Student: What is the target, and where does the binder sit on it?

Tutor: It is pyridoxine/pyridoxamine 5'-phosphate oxidase from Nocardioides sp., an enzyme of vitamin B6 metabolism. The binder, a nanobody, is modelled against a site formed by helices, strands and nearby loops.

Student: The target sequence is: MGHLDLAALREEYARAGLDEADLAPDPIAMFDRWMGEAHDAIRHDANAMVLSTVGPDLAPSSRMLLLKGVAEDGFVFFTNTASLKGHELAANPRCSLLFPWHPLERQVRVDGVAAPLPRADVEAYFASRPRASQLGAWASHQSEVVSGRAELEAAYAAAEVRYPDQVPTPEEWGGYVVRPEVVEFWQGRTGRLHDRLRYRRTPGGWVTERLAP

The starting nanobody, numbered sequentially rather than by an antibody scheme, is: QVQLVESGGGLVQAGGSLRLSCAASGRNSRFLTMGWFRRAPGKEREFVATIRRDDGYTFYTDSVKGRFTISRDHAKNTVSLQMNSLRPEDTAVYYCAATYLDIWSPNEKYYGYWGQGTRVTVSA

Predicted complex (target, then binder):
């Protein structure tokens, strides 16, 4: 497939907008549709997202992660559980995800609650990763100051010697599923009021609401 | 609308070969990860193999390593499963699965798009 004309795609989506009738029955189905459109339009890392967490002093912190799964139970990512984000999620599981799909004049925001994935699922995922990625997880010590790149390369080489066959999942390597409570779809419009449609979880499922821009 | 259509199933004697194919079509059908799952009679669906679009990375369940090969044809937007040295325990309905995510998971719940399945029967 040749290169997409991003300017033409941006105009197409901004011209079409987002109406209530366009919404899928639930936010996971809607997200899957928009993810497919973002994937076609964005060459790299359409699954990149910002995770925002809250520290013990109520200060927010944010960082980029890659979405690694989406299913009925929510949005999945993997991370070092001993990192700042891991400590913050242990103390306060409320968080948000932001998907910044600028080339399409789009954003998706997810507000929800993170829960650890079952350990067996984490291990199955880790085992399926390329060996280089598995060894990298052992070489990377969370938040520790290192003397330089040579130290990281030596740690990688040591892990390679230590684990000549199967690489076990490090104890601190974990995963989370964010159960969505609110999912907002934002579509920019050329020269018009932008569309903001959100799904809000209720006991009976999901309600949809339009928000003022 | 995205559609996945499998073909190539059938009846084969043990030791034989079959090639399954899955054609992806429709708007936004160029998935990042595609793969195969199977459901044997009376069993839960299980992972068989997966292939990534961008780097070509493949991953196989242990029971098929060395016998099955997953591949893809970008021009035709198809993924194929070459199954050699077939055994009666390979008898199952084989499903094509896909996701827009760059994942390495054998867990079926992370694949949002599925075909209808194609039946493979391996006779003793």
């Amino acid at each position: 497939m040749g290169h997409l004309d991003l300017a033409a795609l941006r105009e197409e989506y901004a011209r079409a907008g987002l109406d209530e009738a366009d919404l899928a029955p639930d936010p996971i189905a809607m997200f899957d549709r928009w993810m497919g459109e973002a994937h076609d339009a964005i060459r790299h890392d359409a699954n990149a997202m910002v995770l925002s967490t809250v520290g013990p002093d109520l200060a927010p912190s944010s960082r980029m992660l890659l979405l690694k799964g989406v299913a009925e139970d929510g949005f999945v990512f993997f991370t070092n559980t001993a990192s700042l984000k891991g400590h913050e999620l242990a103390a306060n599981p409320r968080c948000s995800l932001l998907f910044p799909w600028h080339p399409l004049e789009r954003q998706v925001r997810v507000d929800g609650v993170a829960a650890p994935l079952p350990r067996a699922d984490v291990e199955a995922y880790f085992a399926s990763r390329p060996r280089a990625s598995q060894l990298g997880a052992w070489a990377s010590h969370q938040s520790e100051v290192v003397s330089g790149r040579a130290e990281l390369e030596a740690a990688y080489a040591a892990a390679e010697v230590r684990y000549p066959d199967q690489v076990p999942t490090p104890e601190e390597w974990g995963g989370y599923v964010v159960r969505p409570e609110v999912v907002e779809f934002w579509q920019g419009r050329t020269g018009r009021l932008h569309d903001r449609l959100r799904y809000r979880r209720t006991p009976g499922g999901w309600v949809t609401e339009r928000l003022a821009p | 609308q995205v559609q996945l259509v499998e073909s190539g199933g059938g009846l084969v004697q043990a030791g034989g070969s079959l090639r399954l194919s899955c054609a992806a079509s429709g708007r936004n059908s160029r998935f990042l990860t595609m793969g195969w799952f199977r459901r044997a009679p009376g069993k839960e669906r299980e992972f068989v193999a997966t292939i990534r679009r961008d780097d070509g990375y493949t991953f196989y369940t242990d029971s098929v390593k060395g016998r099955f090969t997953i591949s893809r044809d970008h021009a035709k937007n198809t993924v194929s499963l070459q199954m050699n040295s077939l055994r009666p325990e390979d008898t199952a309905v084989y499903y094509c699965a896909a996701t827009y995510l760059d994942i390495w998971s054998p867990n079926e719940k992370y694949y949002g798009y599925w075909g209808q399945g194609t039946r493979v029967t391996v006779s003793a």

How are its mutants compared?

Tutor: Each is set against the baseline, the best design so far. The structures, and every verdict on binding, are computed rather than measured.

Student: What happens with L101T+G112R, in the nanobody's CDR3?

Tutor: L101 rests against the target's L67 and G69, while G112 has no lasting contact. Predicted affinity rises, and this mutant becomes the baseline. T101 keeps those neighbours and hydrogen-bonds to the backbone of target K68, while R112 forms a salt bridge with target D32. Either new polar contact could explain the gain.

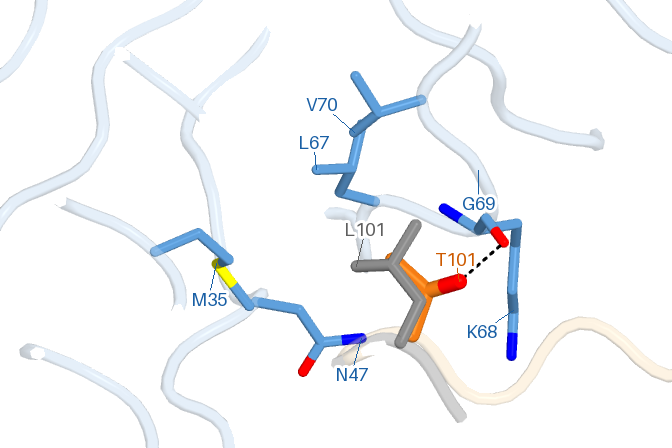
L101T beside target L67, K68 and G69, with the old side chain gray, the new one orange and target residues blue. Dashes in these pictures mark polar contacts in a single prediction; the text goes by what most predictions agree on, which may be fewer bonds.

Student: And K109I?

Tutor: K109, in CDR3, lies against target A71 and pairs with D73. The result is a predicted loss, so lysine stays. Isoleucine still reaches A71 but cannot make the salt bridge, though one mutant cannot establish that as the cause.

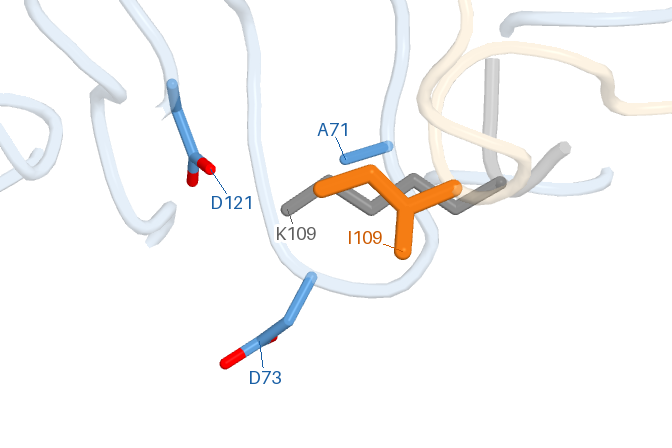
K109I with target A71, D73 and D121.

Student: How does Y100R+W104P fare?

Tutor: Both are in CDR3, where Y100 contacts target M35, G36 and H39, and W104 meets R129 and P130 and makes a backbone hydrogen bond to S128. The pair brings a predicted gain and is carried forward. R100 retains M35 and G36 and engages both the charge and the backbone of D32, while P104 settles against Y125 and S128. Arginine plausibly suits this acidic helix, and proline may stiffen the loop, but their shares are not separated here.

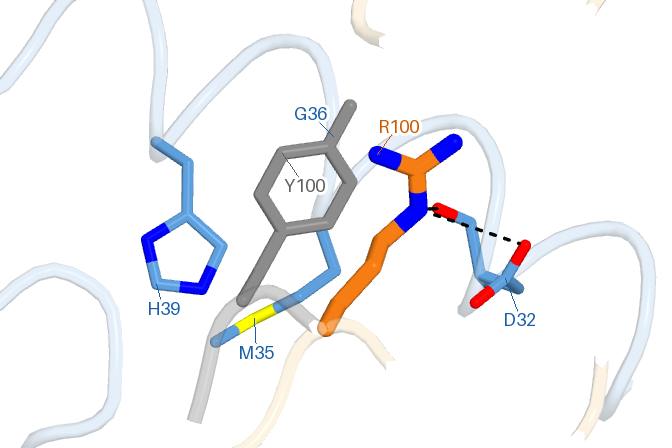
Y100R with target D32, M35, G36 and H39.

Student: What about I103A+Y113N?

Tutor: In CDR3, I103 nestles among target K68, F78 and Y125, and Y113 leans on D32 and hydrogen-bonds to it. Predicted affinity falls sharply. Both smaller replacements only graze the target, and the nanobody shifts position. Either set of weakened contacts could be responsible.

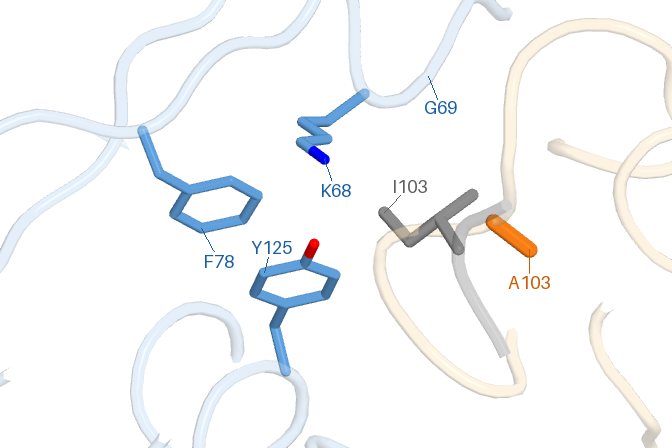
I103A among target K68, G69, F78 and Y125.

Student: What does D102Y+R112S do?

Tutor: These CDR3 residues make salt bridges, D102 with target K68 and R112 with D32; R112 also touches V70. There is a large predicted loss. Y102 lies against K68 and Y125, with a hydrogen bond between its backbone and that of K68, but S112 merely brushes E72 and the pose moves. The new contacts apparently cannot replace the charge pairs.

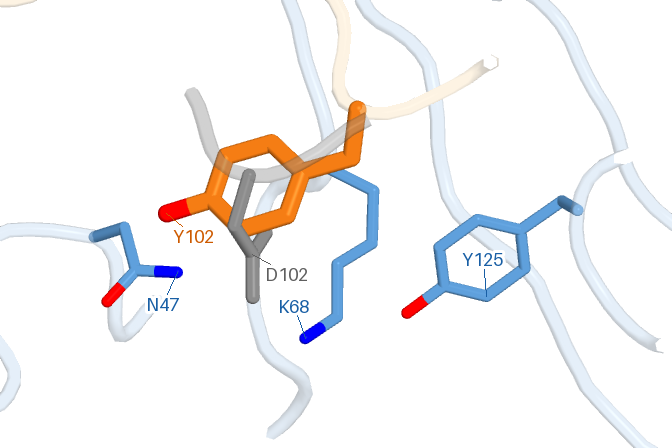
D102Y near target N47, K68 and Y125.

Student: And Y57P+D102G?

Tutor: Y57, in CDR2, sits on target A127 and S128, and D102 pairs with K68. Predicted affinity drops steeply. P57 contacts P130 instead, and G102 has no stable partner. Another loss without D102 suggests that its charge matters, although proline could also distort CDR2.

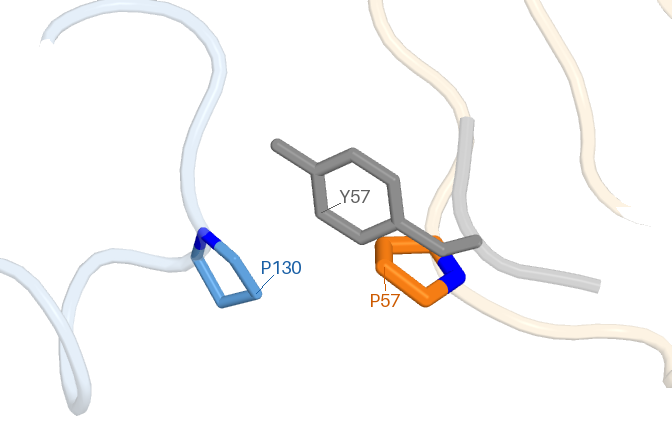
Y57P near target P130, with the old binder laid onto the new pose.

Student: What comes of R100Y+P106L?

Tutor: R100 spans target D32, M35, G36 and H39, whereas P106, also in CDR3, only skims A124. The mutant shows a predicted loss. Tyrosine returns to M35, G36 and H39 without engaging D32, and L106 finds no steady contact. That points toward the arginine's bonds to D32, though proline may also help shape the loop.

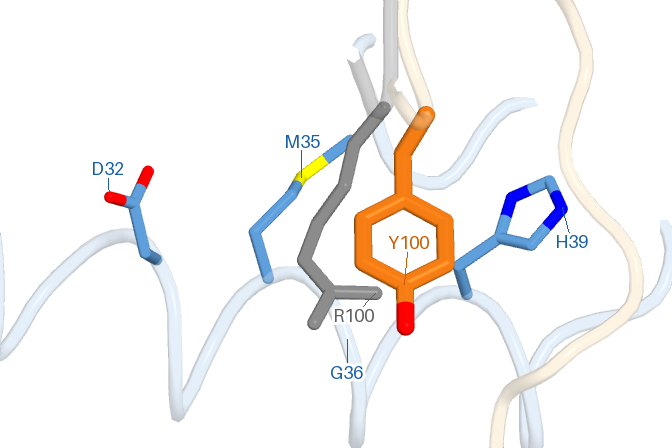
R100Y against target D32, M35, G36 and H39.

Student: How about Y57H+Y110L?

Tutor: Y57 rests on target A127 and S128. Y110, in CDR3, covers A71, V76 and D121, hydrogen-bonding to that aspartate. Predicted affinity falls a long way. H57 keeps only S128, and L110 scarcely reaches A71. Leucine lacks tyrosine's reach and hydroxyl, a likely cost, but the histidine may contribute too.

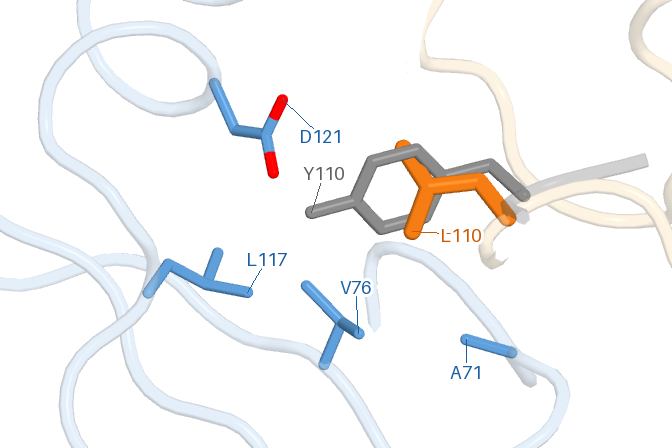
Y110L with target A71, V76, L117 and D121.

Student: What happens with N28G+R100Y?

Tutor: N28, in CDR1, touches target G36, E37 and D40 and hydrogen-bonds to D40, while R100 holds D32 on the same helix. This is a predicted loss. Glycine makes only faint contact, and Y100 again lies on M35, G36 and H39 without the salt bridge. Both mutants that restore tyrosine lose ground, which supports arginine without isolating its effect.

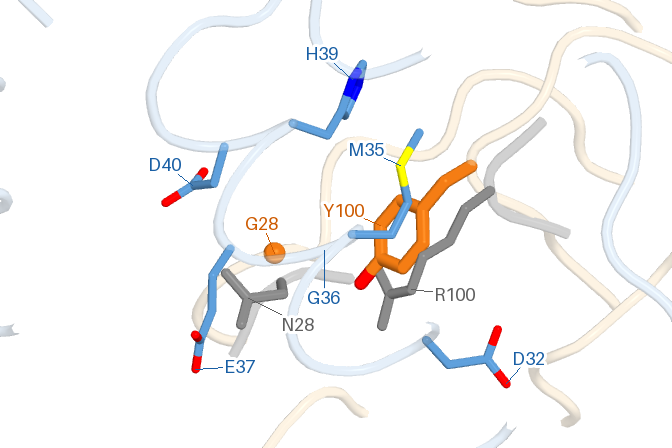
N28G+R100Y along target D32, M35, G36, E37, H39 and D40.

Student: And R100L+Y110T?

Tutor: In the baseline, R100 bonds to target D32 and H39, and Y110 reaches across A71 and V76 to D121. The predicted loss is large. L100 touches D32 but cannot pair with its charge, T110 hardly meets A71 or D121, and the nanobody is displaced. Loosening its hold on separate parts of the site probably unseats it.

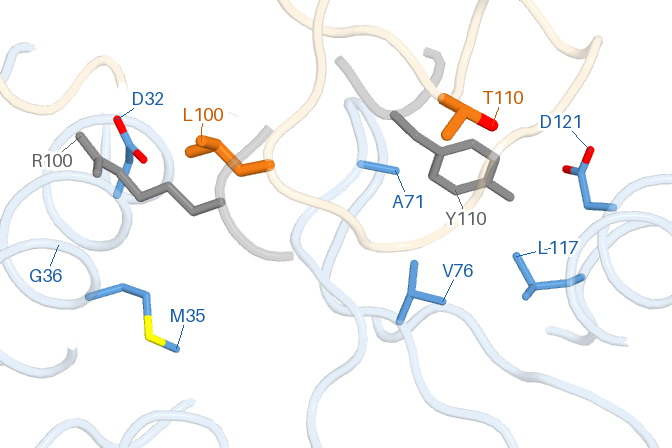
R100L+Y110T with target D32, M35, G36, A71, V76 and D121.

Student: Where does T101L+I103G land?

Tutor: T101 contacts target K68 and G69 and bonds to the K68 backbone; I103 touches K68, F78 and Y125. Predicted affinity is essentially unchanged, and the baseline stays. L101 lies along L67, K68 and G69, while G103 makes little contact. The mutations may offset each other, or isoleucine's bulk may be dispensable, which would point to Y113N in the earlier I103A+Y113N loss.

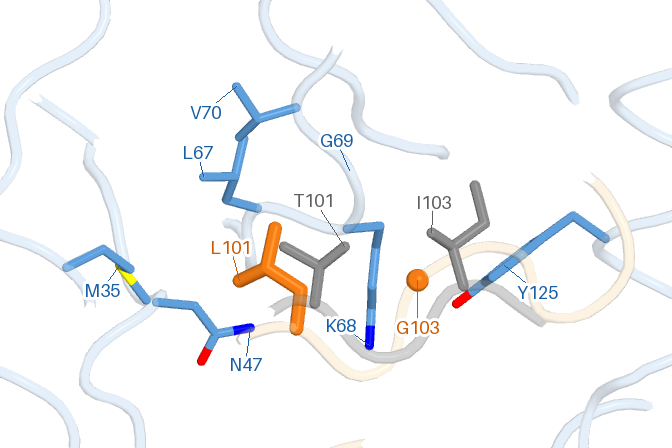
T101L+I103G beside target L67, K68, G69 and Y125.

Student: What is the effect of N107P+Y113T?

Tutor: Each of these CDR3 residues touches and hydrogen-bonds to a target aspartate, N107 to D121 and Y113 to D32. Predicted affinity falls heavily. Neither replacement keeps a stable contact. This fits a role for Y113, although losing N107 or constraining the loop with proline could matter as well.

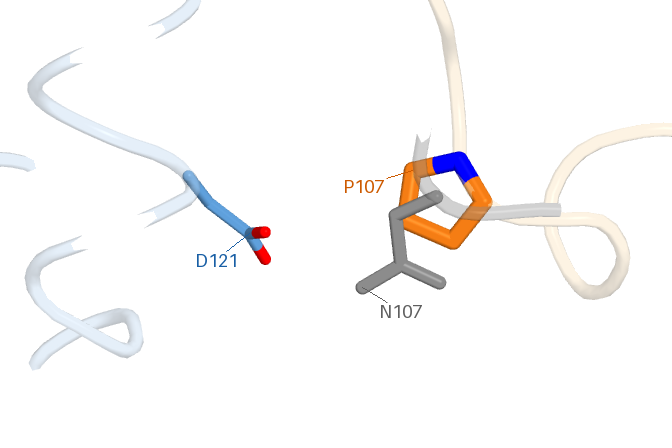
N107P near target D121.

Student: What about I103N alone?

Tutor: I103 makes nonpolar contact with target K68, F78 and Y125. Here predicted affinity rises, making this the new baseline. N103 stays against Y125 and hydrogen-bonds to the K68 backbone, while the nanobody's D102 gains close contact with K68. The gain belongs to this mutation, probably because an amide can satisfy a backbone group on the strand, as isoleucine's side chain cannot.

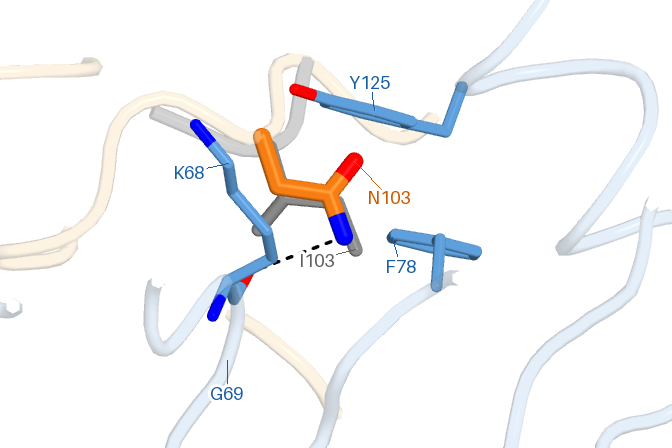
I103N among target K68, G69, F78 and Y125.

Student: How does N28D+D55L compare?

Tutor: N28 sits by target G36 and E37 and bonds to D40; D55, in CDR2, just grazes S128. The outcome is a predicted loss. D28 puts a negative charge near E37 and D40, so repulsion is a likely cause. However, L55 has no steady contact and the nanobody's R52 loses its hold on S128, so CDR2 may share the cost.

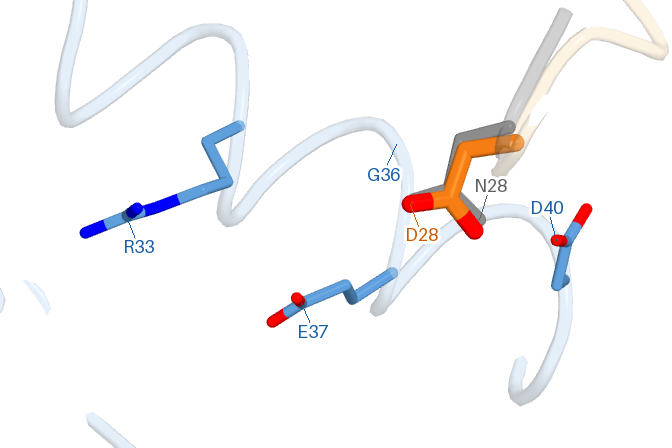
N28D beside target R33, G36, E37 and D40.

Student: And K109V?

Tutor: K109 forms a salt bridge with target D73. Predicted affinity holds about level, and the baseline keeps lysine. Valine only brushes V70, A71 and E72, so the bridge seems dispensable. The contacts do not explain why isoleucine, on an earlier baseline, fares worse.

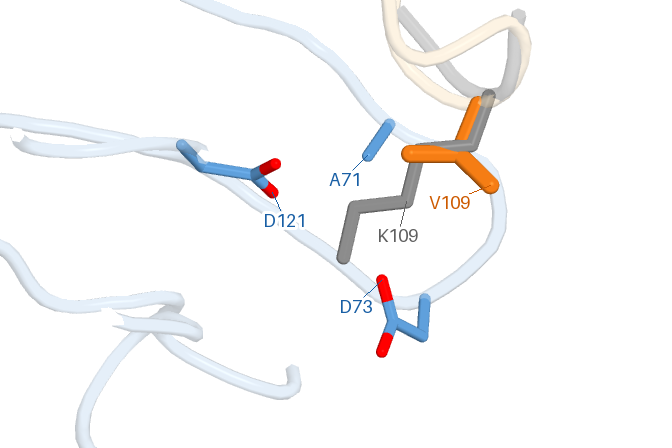
K109V with target A71, D73 and D121.

Student: Which design ranks best overall?

Tutor: The one carrying Y100R+L101T+I103N+W104P+G112R, with a large predicted gain over the start and a confidently modelled interface. Its sequence is: QVQLVESGGGLVQAGGSLRLSCAASGRNSRFLTMGWFRRAPGKEREFVATIRRDDGYTFYTDSVKGRFTISRDHAKNTVSLQMNSLRPEDTAVYYCAATRTDNPSPNEKYYRYWGQGTRVTVSA

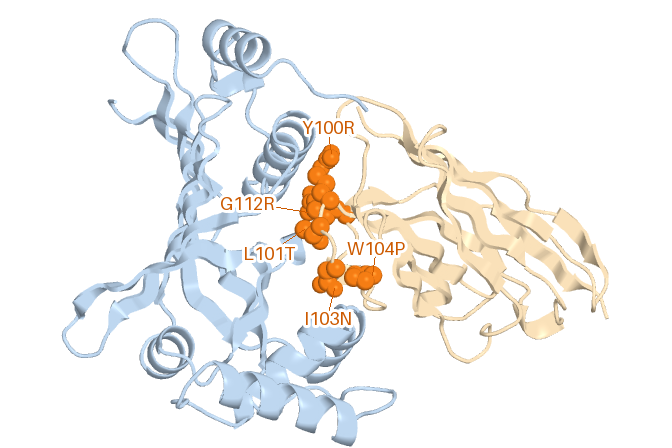
The whole final complex, with the target pale blue, the binder pale orange and side chains that differ from the start as orange spheres.

Student: So what does this target want from a binder?

Tutor: The predictions favor a CDR3 that matches the site's charges and hydrogen-bonding groups. Arginines at 100 and 112 and tyrosine at 113 gather around target D32. Small polar side chains, T101 and N103, bond to the backbone of target K68, while acidic D102 pairs with its charge. N107 and Y110 engage target D121, and compact P104 joins CDR2's R52 and Y57 at target S128. In CDR1, neutral N28 suits target D40. Among the retained mutations, only I103N is tested alone, so the other assignments are less certain.

The predictions argue against placing a negative charge beside target E37 and D40, removing the charged partners of D32 and K68, or shrinking the nanobody's tyrosines at 57, 110 and 113. Not every contact appears essential: position 109 tolerates valine, though isoleucine is disfavored, and at 103 the predictions prefer a well-placed amide to hydrophobic bulk.